# Designing a minibinder against a Sphingomonadales Omp19 domain protein

The target is an alkaline proteinase inhibitor/outer membrane lipoprotein Omp19 domain-containing protein from Sphingomonadales. The sequence used here may be just one domain of it.

Target sequence: MRLWAAGALVAAMGTTPAHAQEIVGDMAGPYQIVPTDGGPACGIQLTAEPIGKAWRARPDASCAARVGASAGVVAWEPMDGILLLDARGKPAMTFIEDETALPASPDLQAPKHYLVPRITGYTHLPQPSELVGRWTLRRKGRAPCVLTFTATPAYSSAPRRGVTLGKGCAGSPLPARLTRWSMEDMKIMLWGPGDDMLALAPVADNRYVAEPGRWELSR

The binder is a minibinder of 94 residues.

Starting design: MLRYRVVKATPEERRYVIEVEVNGKPAEARVIERRRAESETHYRYEISIDIIDAKTGELVGELNVRRRLPSPPIPRRLPGLRLVRRLVRRLESR

This is the structural model for those sequences.
């Protein structure tokens, strides 16, 4: 949060009303399209340069091969989510969002894709089999908790799989009460009973963070 | 042309004004977004939107959304834009 974080310490009398700005100018920047089938993500620049009634988008050279629906994308607009448009102004990809969900393609299209601001060092959405194994869960002032993600579902209809707690995991209620994991909206979810849970967002391949409590999960 | 201005920006609160039209009449969508840690595990996220007629200052519509989330979403640049558009469409259908 470069510009937004810079305003955090400014006294109220020190902030002046900004000049009116285009919303697309604030939304513009580097993004990535992330296939949910585990294929490689590719970068796309969303710009504030006008092109017709929309704004110019520039997929990276790799996108045509990695995300075939992005081939021919030249423009974008922020209406009803994010639309990526071809040269005729027709939607090539649509990403639906609300106040709590990631911009994602509709569920009926396979594979589903996310469109998110670029995460440096994040190359793909890992599939569950890739996440199985040993992880370390850390928080400042606590011993590192070694835990193991297992492949065994809790029951056949649930997306959650088992967590085995190892060395350093006796802290209560967390991490000691964690029993399950899942991948949801690009986040690793760690589940215990009730509110004993962590939602960890990717900051790179194999590195995830949760802001409340400032937990980090890595391998 | 979607124009806005930032009125206040802290890590916990953003206030901004988006220029809109309601039935062809100029209006302002005044947005307050608040994000606060509620516990070690959960976040309280709130968006309040007022639609104000630009000429009269009259409150034409409002929308409030509150969520309790285990983590904030991956940051977005203007998370209220879709909600503003939805509120405007509702006002225009009256």
């Amino acid at each position: 949060m470069r510009l937004w974080a810079a305003g955090a310490l400014v006294a109220a009398m020190g902030t002046t009303p900004a000049h009116a700005q285009e919303i697309v100018g604030d939304m513009a920047g580097p993004y990535q399209i992330v296939p949910t089938d585990g294929g490689p993500a590719c970068g796309i620049q969303l710009t504030a340069e006008p092109i017709g009634k929309a704004w110019r988008a520039r997929p990276d050279a790799s996108c045509a091969a990695r995300v075939g629906a992005s081939a021919g994308v030249v423009a974008w607009e922020p209406m009803d989510g994010i639309l990526l448009l071809d040269a005729r102004g027709k939607p090539a990809m649509t990403f639906i969002e609300d106040e709590t969900a990631l911009p994602a393609s509709p569920d009926l299209q396979a594979p589903k894709h996310y469109l998110v601001p670029r995460i440096t060092g994040y190359t793909h959405l890992p599939q569950p089999s890739e996440l199985v194994g040993r992880w370390t869960l850390r928080r400042k002032g606590r011993a590192p908790c070694v835990l193991t993600f297992t492949a065994t579902p809790a029951y056949s209809s649930a997306p959650r799989r088992g967590v085995t707690l190892g060395k350093g995991c006796a802290g209560s209620p967390l991490p000691a009460r964690l029993t399950r994991w899942s991948m949801e909206d690009m986040k690793i979810m760690l589940w215990g009973p009730g509110d004993d849970m962590l939602a960890l967002a990717p900051v790179a391949d194999n590195r995830y963070v949760a802001e409340p409590g400032r937990w980090e999960l890595s391998r | 042309m979607l124009r806005y201005r930032v009125v206040k920006a802290t890590p916990e609160e953003r206030r901004y004004v988006i220029e809109v039209e309601v039935n062809g009449k100029p209006a302002e969508a005044r947005v307050i977004e608040r994000r606060r840690a509620e516990s070690e595990t959960h976040y309280r996220y709130e968006i309040s939107i007022d639609i104000i007629d630009a000429k009269t200052g009259e409150l034409v519509g409002e929308l409030n959304v509150r969520r309790r989330l285990p983590s904030p979403p991956i940051p977005r640049r203007l998370p209220g834009l879709r909600l503003v558009r939805r509120l405007v469409r509702r006002l225009e259908s009256r």

The site on the target has three main regions. One is a hydrophobic patch of Ile23, Met27, Trp55 and Met79, bordered by Gln21, Glu22, Asp26 and Asp80. Another is an acidic loop that runs through Glu97, Asp98 and Glu99 to Thr100 and Leu102. The third combines the strand residues Lys187, Met197 and Ala199 with loops bearing Arg139, Asp195, Pro212 and Gly213.

All structures and binding outcomes here are computed predictions, with no laboratory measurement behind them. Each mutant is made from, and compared with, the best design so far, called the baseline.

## 1. Tyr4Asn and Ala9Ser

Tyr4Asn and Ala9Ser, both in the binder's first strand, are together expected to help. Tyr4 lies along target residues Gln21 to Ile23 and Asp26, hydrogen bonding to Gln21 and Asp26, whereas the smaller Asn4 rests only against Ile23. Position 9 leaves target Trp4 and just reaches Asp26.

The binder also shifts. Its first residues lose contacts with target Glu22 and Ile23, while its Val6 meets Ile23 and its Arg14 forms a salt bridge with Asp26. The benefit may come from this new seating, though this mutant cannot separate the two mutations. Both enter the baseline.

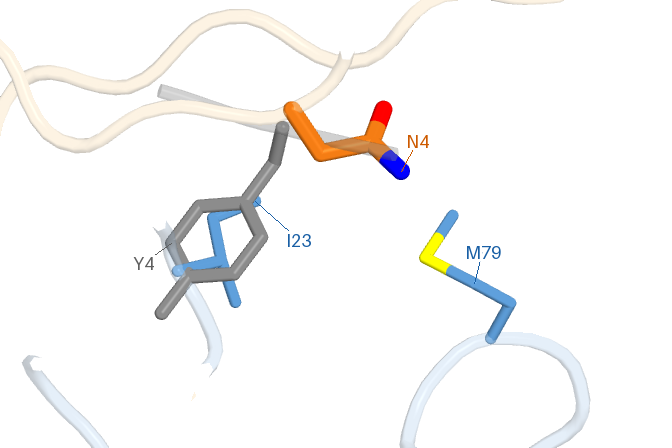
Tyr4Asn near target Ile23 and Met79, with the old binder laid onto the new pose, the old side chain gray, the new one orange and target residues blue. In every panel, a dashed line is a polar contact in that particular model; the text counts only contacts that most of the models share.

## 2. Glu40Arg

Glu40Arg is predicted to be deleterious. In its binder loop, Glu40 makes a salt bridge with target Arg139. Arginine puts a positive charge beside that same residue, probably turning attraction into repulsion. The binder's neighboring Thr41 and His42 also lose their contacts with target Asp195. Glu40 stays.

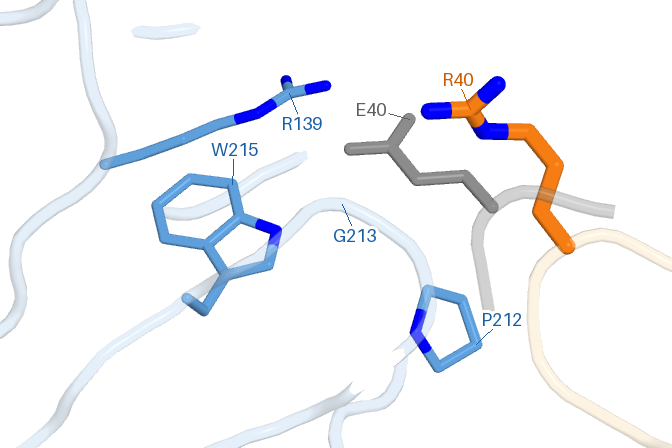
Glu40Arg with target Arg139, Pro212, Gly213 and Trp215.

## 3. Ser9Thr

Ser9Thr comes out level with the baseline in the prediction. Serine only grazes target Asp26, while threonine hydrogen bonds to it. A surface hydrogen bond replaces bonds to water, which may be why it adds so little. The baseline keeps Ser9.

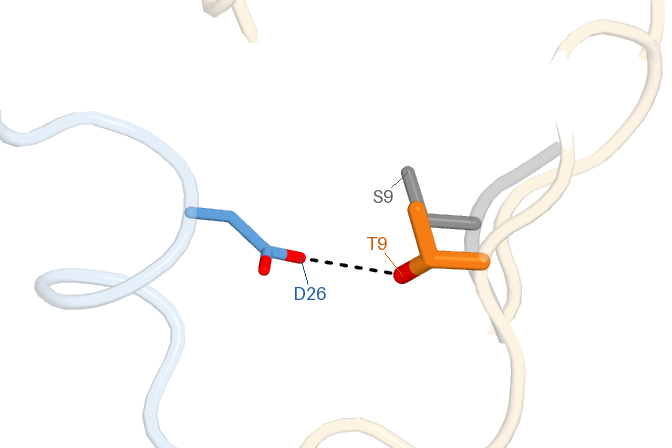
Ser9Thr beside target Asp26.

## 4. Arg5Glu

The charge reversal Arg5Glu is predicted to be neutral. Arg5, in the first strand, makes only glancing contact with target Gln21 and Glu22, and Glu5 merely brushes Gln21. Charge seems to matter little for a side chain so loosely engaged. The mutation is not kept.

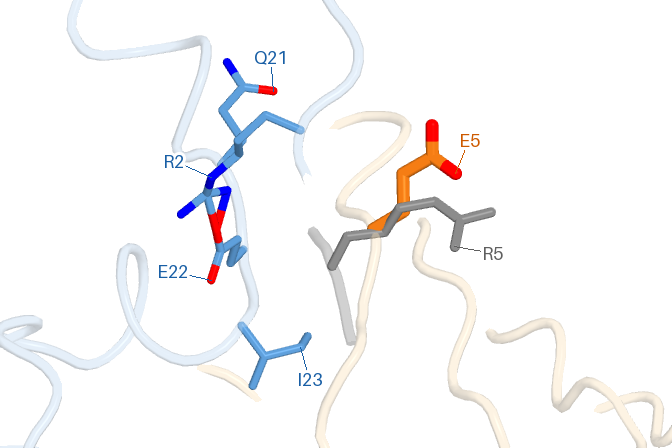
Arg5Glu with target Arg2, Gln21, Glu22 and Ile23.

## 5. Asn4Val and Arg5Thr

The mutant with Asn4Val and Arg5Thr is inferior by the score. Val4 sits against target Ile23 as asparagine does, and Thr5 settles on target Ala20. Farther off, binder Leu81 loses contact with target Pro78. These small changes do not clearly explain the result, and neither mutation can be blamed alone. Both are dropped.

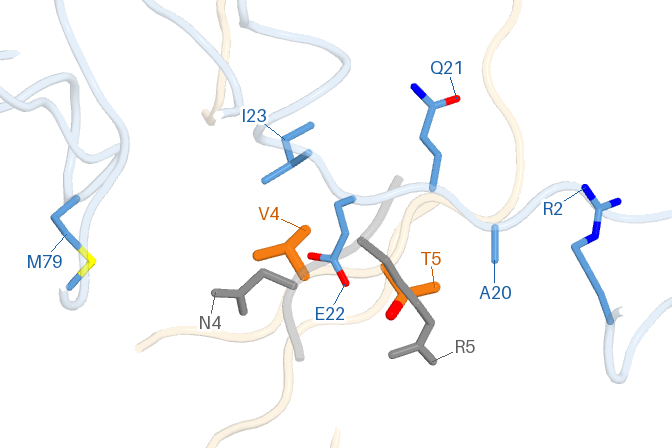
Asn4Val and Arg5Thr with target Ala20, Gln21, Glu22, Ile23 and Met79.

## 6. Pro70Asp

Pro70Asp is expected to hurt. Pro70, in a binder loop, lies on target Met197 and Ala199. Aspartate keeps those contacts and adds a salt bridge to target Lys187, but binder Thr41 and His42 let go of target Asp195. The new ion pair may not repay the loss of proline's rigidity and the cost of placing a charge on a nonpolar surface. Pro70 remains.

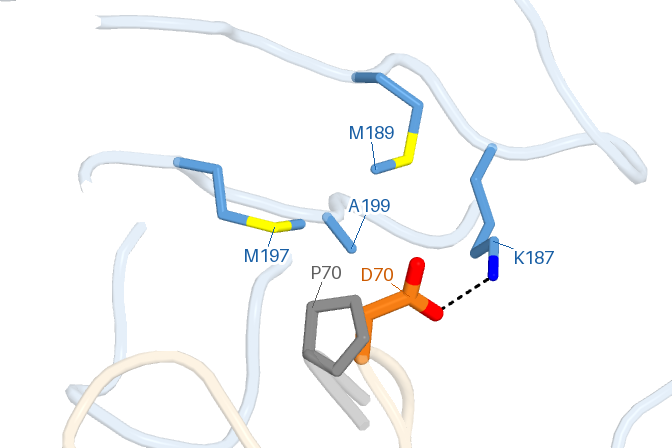
Pro70Asp with target Lys187, Met189, Met197 and Ala199.

## 7. Thr41Asp

Thr41Asp comes out far behind in the prediction. The loop residue Thr41 hydrogen bonds to the backbone of target Asp195. The mutant cannot be placed reliably on the target, so its contacts are unknown. One plausible reason for the setback is that aspartate removes a hydroxyl donor and brings negative charge near Asp195. The baseline is unchanged.

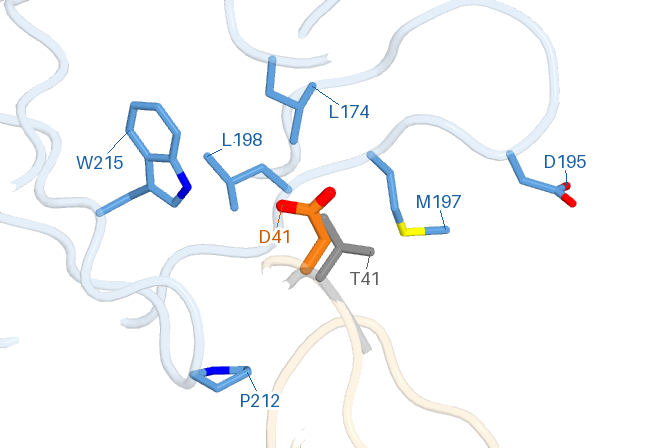
Thr41Asp with target Leu174, Asp195, Met197, Leu198, Pro212 and Trp215.

## 8. Asn4Tyr

With Asn4Tyr, which restores the starting residue, the design is expected to be a weaker binder. Tyrosine keeps the contact with target Ile23, adds one with Glu22 and hydrogen bonds to Asp26. The pose moves, however. Binder Arg76 gains contacts with target Asp98 and Glu99, while binder Val6, Arg67 and Ile74 lose their packing against target Ile23, Glu99 and Pro117, respectively.

This mutant isolates position 4: with Ser9 present, the prediction prefers asparagine, which stays. The bulky ring may win local contacts at the expense of the overall fit.

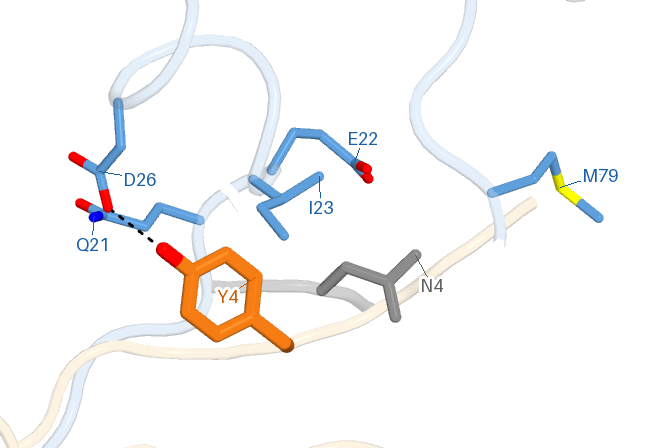
Asn4Tyr with target Gln21, Glu22, Ile23, Asp26 and Met79.

## 9. Arg85Asn

Arg85Asn, in the binder's helix, is expected to make little difference. Arg85 leans on target Asp80 and forms a salt bridge with it, whereas the shorter asparagine scarcely reaches Asp80 or Met79. That salt bridge appears dispensable, although the baseline retains Arg85.

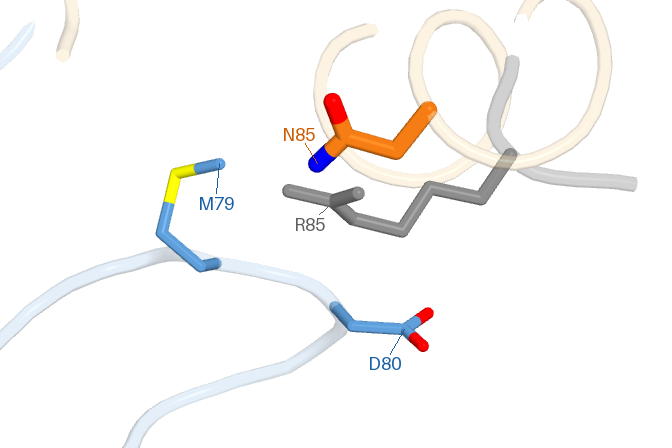
Arg85Asn beside target Met79 and Asp80.

## 10. Leu69Ser

Leu69Ser is predicted to be beneficial. Leu69, in the fifth strand, presses against target Thr100, which serine touches only lightly. Binder Tyr45 now meets Thr100, and binder Arg77 and Leu81 reach target Ile82 and Met27, respectively. Arg77 gives up hydrogen bonds to the target backbone at Asp98 and Ala101. A smaller side chain may leave room for other residues to settle. Ser69 joins the baseline.

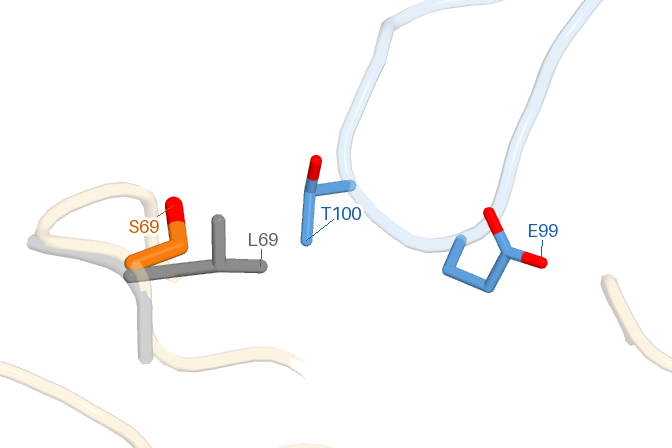
Leu69Ser beside target Glu99 and Thr100.

## 11. Gly80Ser

Gly80Ser is expected to hurt badly. Gly80, in the binder's helix, has no lasting contact with the target, and serine only skims target Glu99. Yet the pose shifts: binder Arg76 leaves target Met27 and Tyr31, and binder Glu40 loses its backbone hydrogen bond with target Gly213.

New contacts from binder Arg5 to target Ala20 and from binder Arg85 to target Asp80 evidently do not compensate. Glycine's small size or backbone freedom may be what permits the baseline pose, and Gly80 is kept.

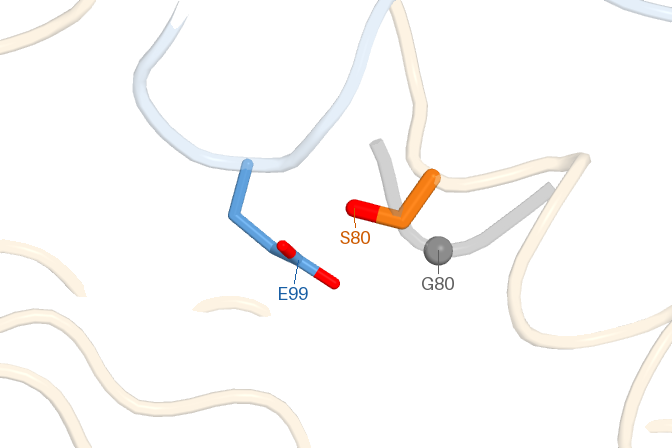
Gly80Ser near target Glu99.

## 12. Val6Leu

The Val6Leu mutant is expected to be a stronger binder. Val6, in the first strand, contacts target Glu22 and Ile23, and its backbone hydrogen bonds to Glu22. Leucine extends across Gln21, Glu22, Ile23 and Asp26, and pairs backbone to backbone with Gln21.

Binder Leu2, Asn4 and Ile18 also gain contacts with target Trp55, Glu22 and Met79, respectively. The longer aliphatic side chain seems to seat this whole edge more snugly on the hydrophobic patch. Leu6 is carried forward.

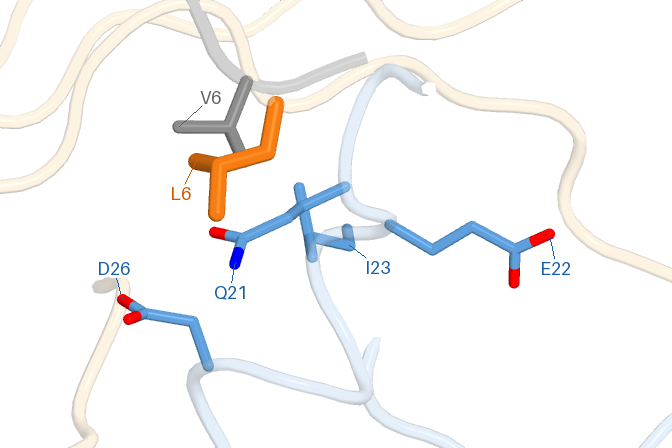
Val6Leu with target Gln21, Glu22, Ile23 and Asp26.

## 13. Ile74Trp and Gly80Ser

Combining Ile74Trp with Gly80Ser gives a mutant that is far inferior by the score. At loop position 74, tryptophan keeps the contact with target Leu102 but trades Pro117 for Pro202. Ser80, like glycine, makes no stable contact.

Binder Tyr43 and Leu78 gain contacts, but binder Met1, Leu2 and Asn4 part from target Pro50, Trp55 and Glu22, respectively. Gly80Ser alone is strongly unfavorable in mutant 11 and could explain much of this, leaving tryptophan's share uncertain. Neither is kept.

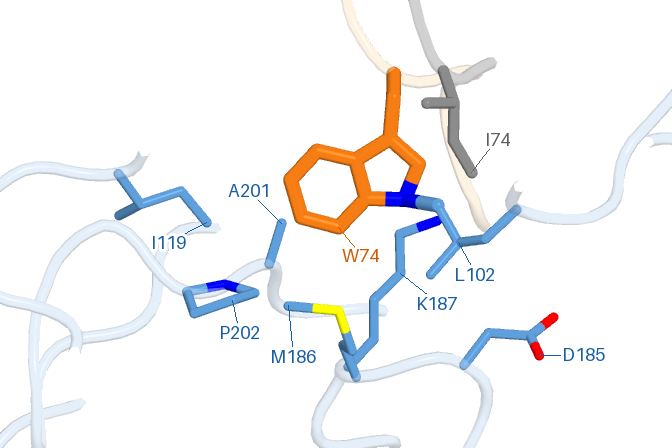
Ile74Trp with target Leu102, Ile119, Lys187, Ala201 and Pro202.

## 14. Ile18Phe

Ile18Phe is predicted to be strongly deleterious. Ile18, in the second strand, rests on target Met79, whereas phenylalanine contacts Ile23 instead. Binder Leu6 gains a backbone hydrogen bond to target Glu22, but binder Met1 loses target Pro50 and Lys53, and binder Leu2 loses target Trp55. The rigid ring probably fits this patch poorly and displaces the binder's N-terminus. Ile18 stays.

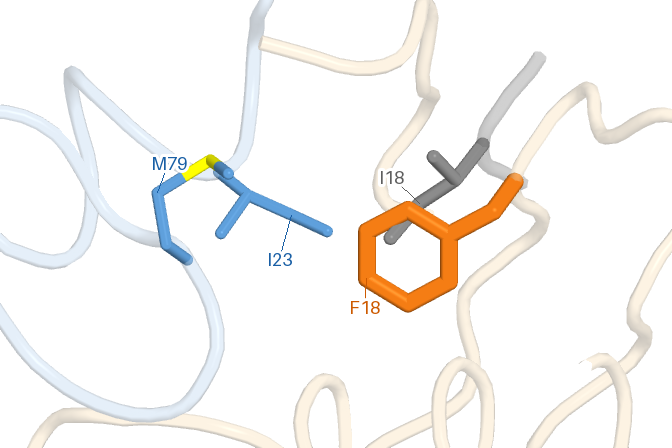
Ile18Phe with target Ile23 and Met79.

## 15. Ile74Trp and Pro79Arg

Together, Ile74Trp and Pro79Arg come out behind in the prediction. Trp74 loses target Pro117 but spreads over Leu102, Val116, Ile119, Lys187 and Pro202. In the binder's helix, Pro79 lies against target Asp98 and Glu99, while arginine engages only Glu99, hydrogen bonding to its backbone.

Gains elsewhere include a salt bridge from binder Arg35 to target Glu211. However, binder Ile47 and Ser69 leave the acidic loop, and binder Arg76 loses its backbone hydrogen bond to target Tyr31. These losses may outweigh the gains, but cannot be assigned to either mutation. The baseline stands.

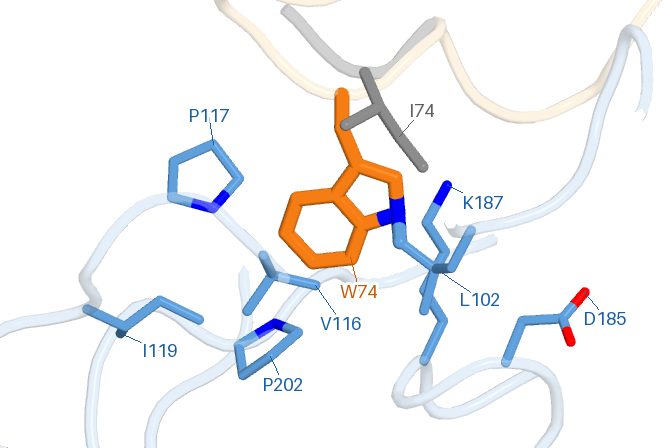
Ile74Trp with target Leu102, Val116, Pro117, Ile119, Lys187 and Pro202.

## 16. Val65Ile and Arg76Leu

With Val65Ile and Arg76Leu, the design is expected to be a much weaker binder. Val65, in the fifth strand, sits against target Glu99, which isoleucine hardly touches. The loop residue Arg76 lies along target Met27, Gly29 and Tyr31, with a backbone hydrogen bond to Tyr31, while leucine contacts target Pro117 instead.

Binder Met1, Leu6 and Ile18 also lose contacts around the hydrophobic patch. Losing arginine's long reach is a plausible cause, though neither mutation is tested alone. Both are discarded.

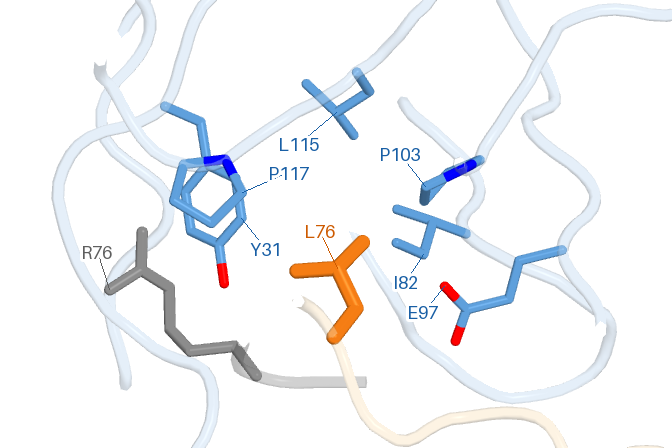
Arg76Leu, with the old binder laid onto the new pose, near target Tyr31, Ile82, Glu97 and Pro117.

## 17. Ala37Val

Ala37Val is about even with the baseline by the score. Ala37, in the third strand, has no persistent target contact, and valine just brushes target Pro212. Binder Ser71 loses its hydrogen bond to target Lys187, and binder Pro79 and Val84 lose target Asp98 and Met79, at no evident net cost. The position appears peripheral, and Ala37 remains.

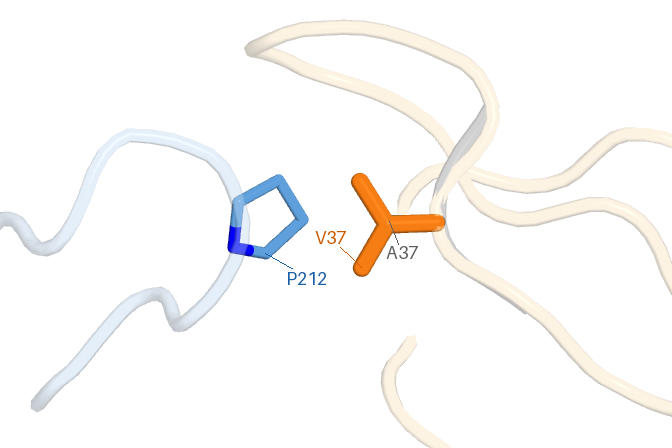
Ala37Val near target Pro212.

## The resulting design

The best design overall is mutant 12, which carries Tyr4Asn, Val6Leu, Ala9Ser and Leu69Ser. It comes out far ahead of the starting design in the prediction, and its interface is modelled with confidence.

Final design: MLRNRLVKSTPEERRYVIEVEVNGKPAEARVIERRRAESETHYRYEISIDIIDAKTGELVGELNVRRRSPSPPIPRRLPGLRLVRRLVRRLESR

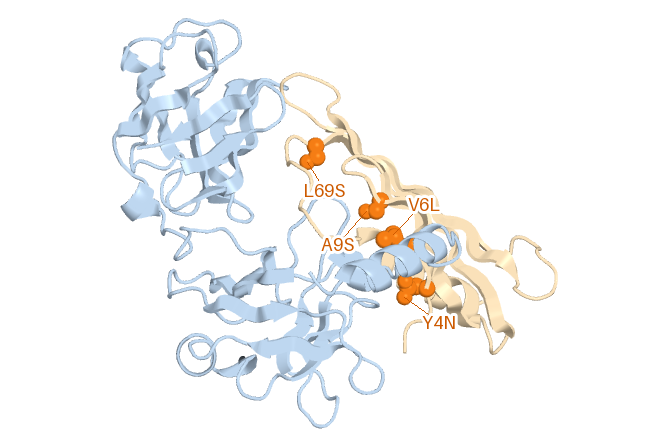
The whole final complex, with the target pale blue, the binder pale orange and the side chains that differ from the start shown as orange spheres.

## What this target wants from a binder

Around the target's Ile23, Met27, Trp55 and Met79, the predictions favor aliphatic side chains, supplied by binder Leu2, Leu6, Ile18, Leu78 and Leu81. Leucine is preferred to valine at position 6, but aromatic bulk is disfavored as Tyr4 or Phe18. At the rim, binder Ser9 and Arg14 give target Asp26 polar partners.

Along the acidic loop, the favored design uses binder Tyr45, Ile47, Val65 and Pro79 for packing, and Arg67 and Arg77 for salt bridges. The predictions prefer small residues at two binder positions, serine at 69 and glycine at 80. They also support keeping Ile74 and Arg76, although that evidence comes only from double mutants.

In the third region, the predictions favor binder Glu40 opposite target Arg139, threonine at position 41, and Pro70 against target Met197 and Ala199. They argue against a positive charge at 40 and against aspartate at 41 or 70.

The single mutations at binder positions 5, 9, 37 and 85 change little. Across the site, an added hydrogen bond or salt bridge is not enough on its own, and the predictions tend to favor side chains that let the rest of the binder fit well.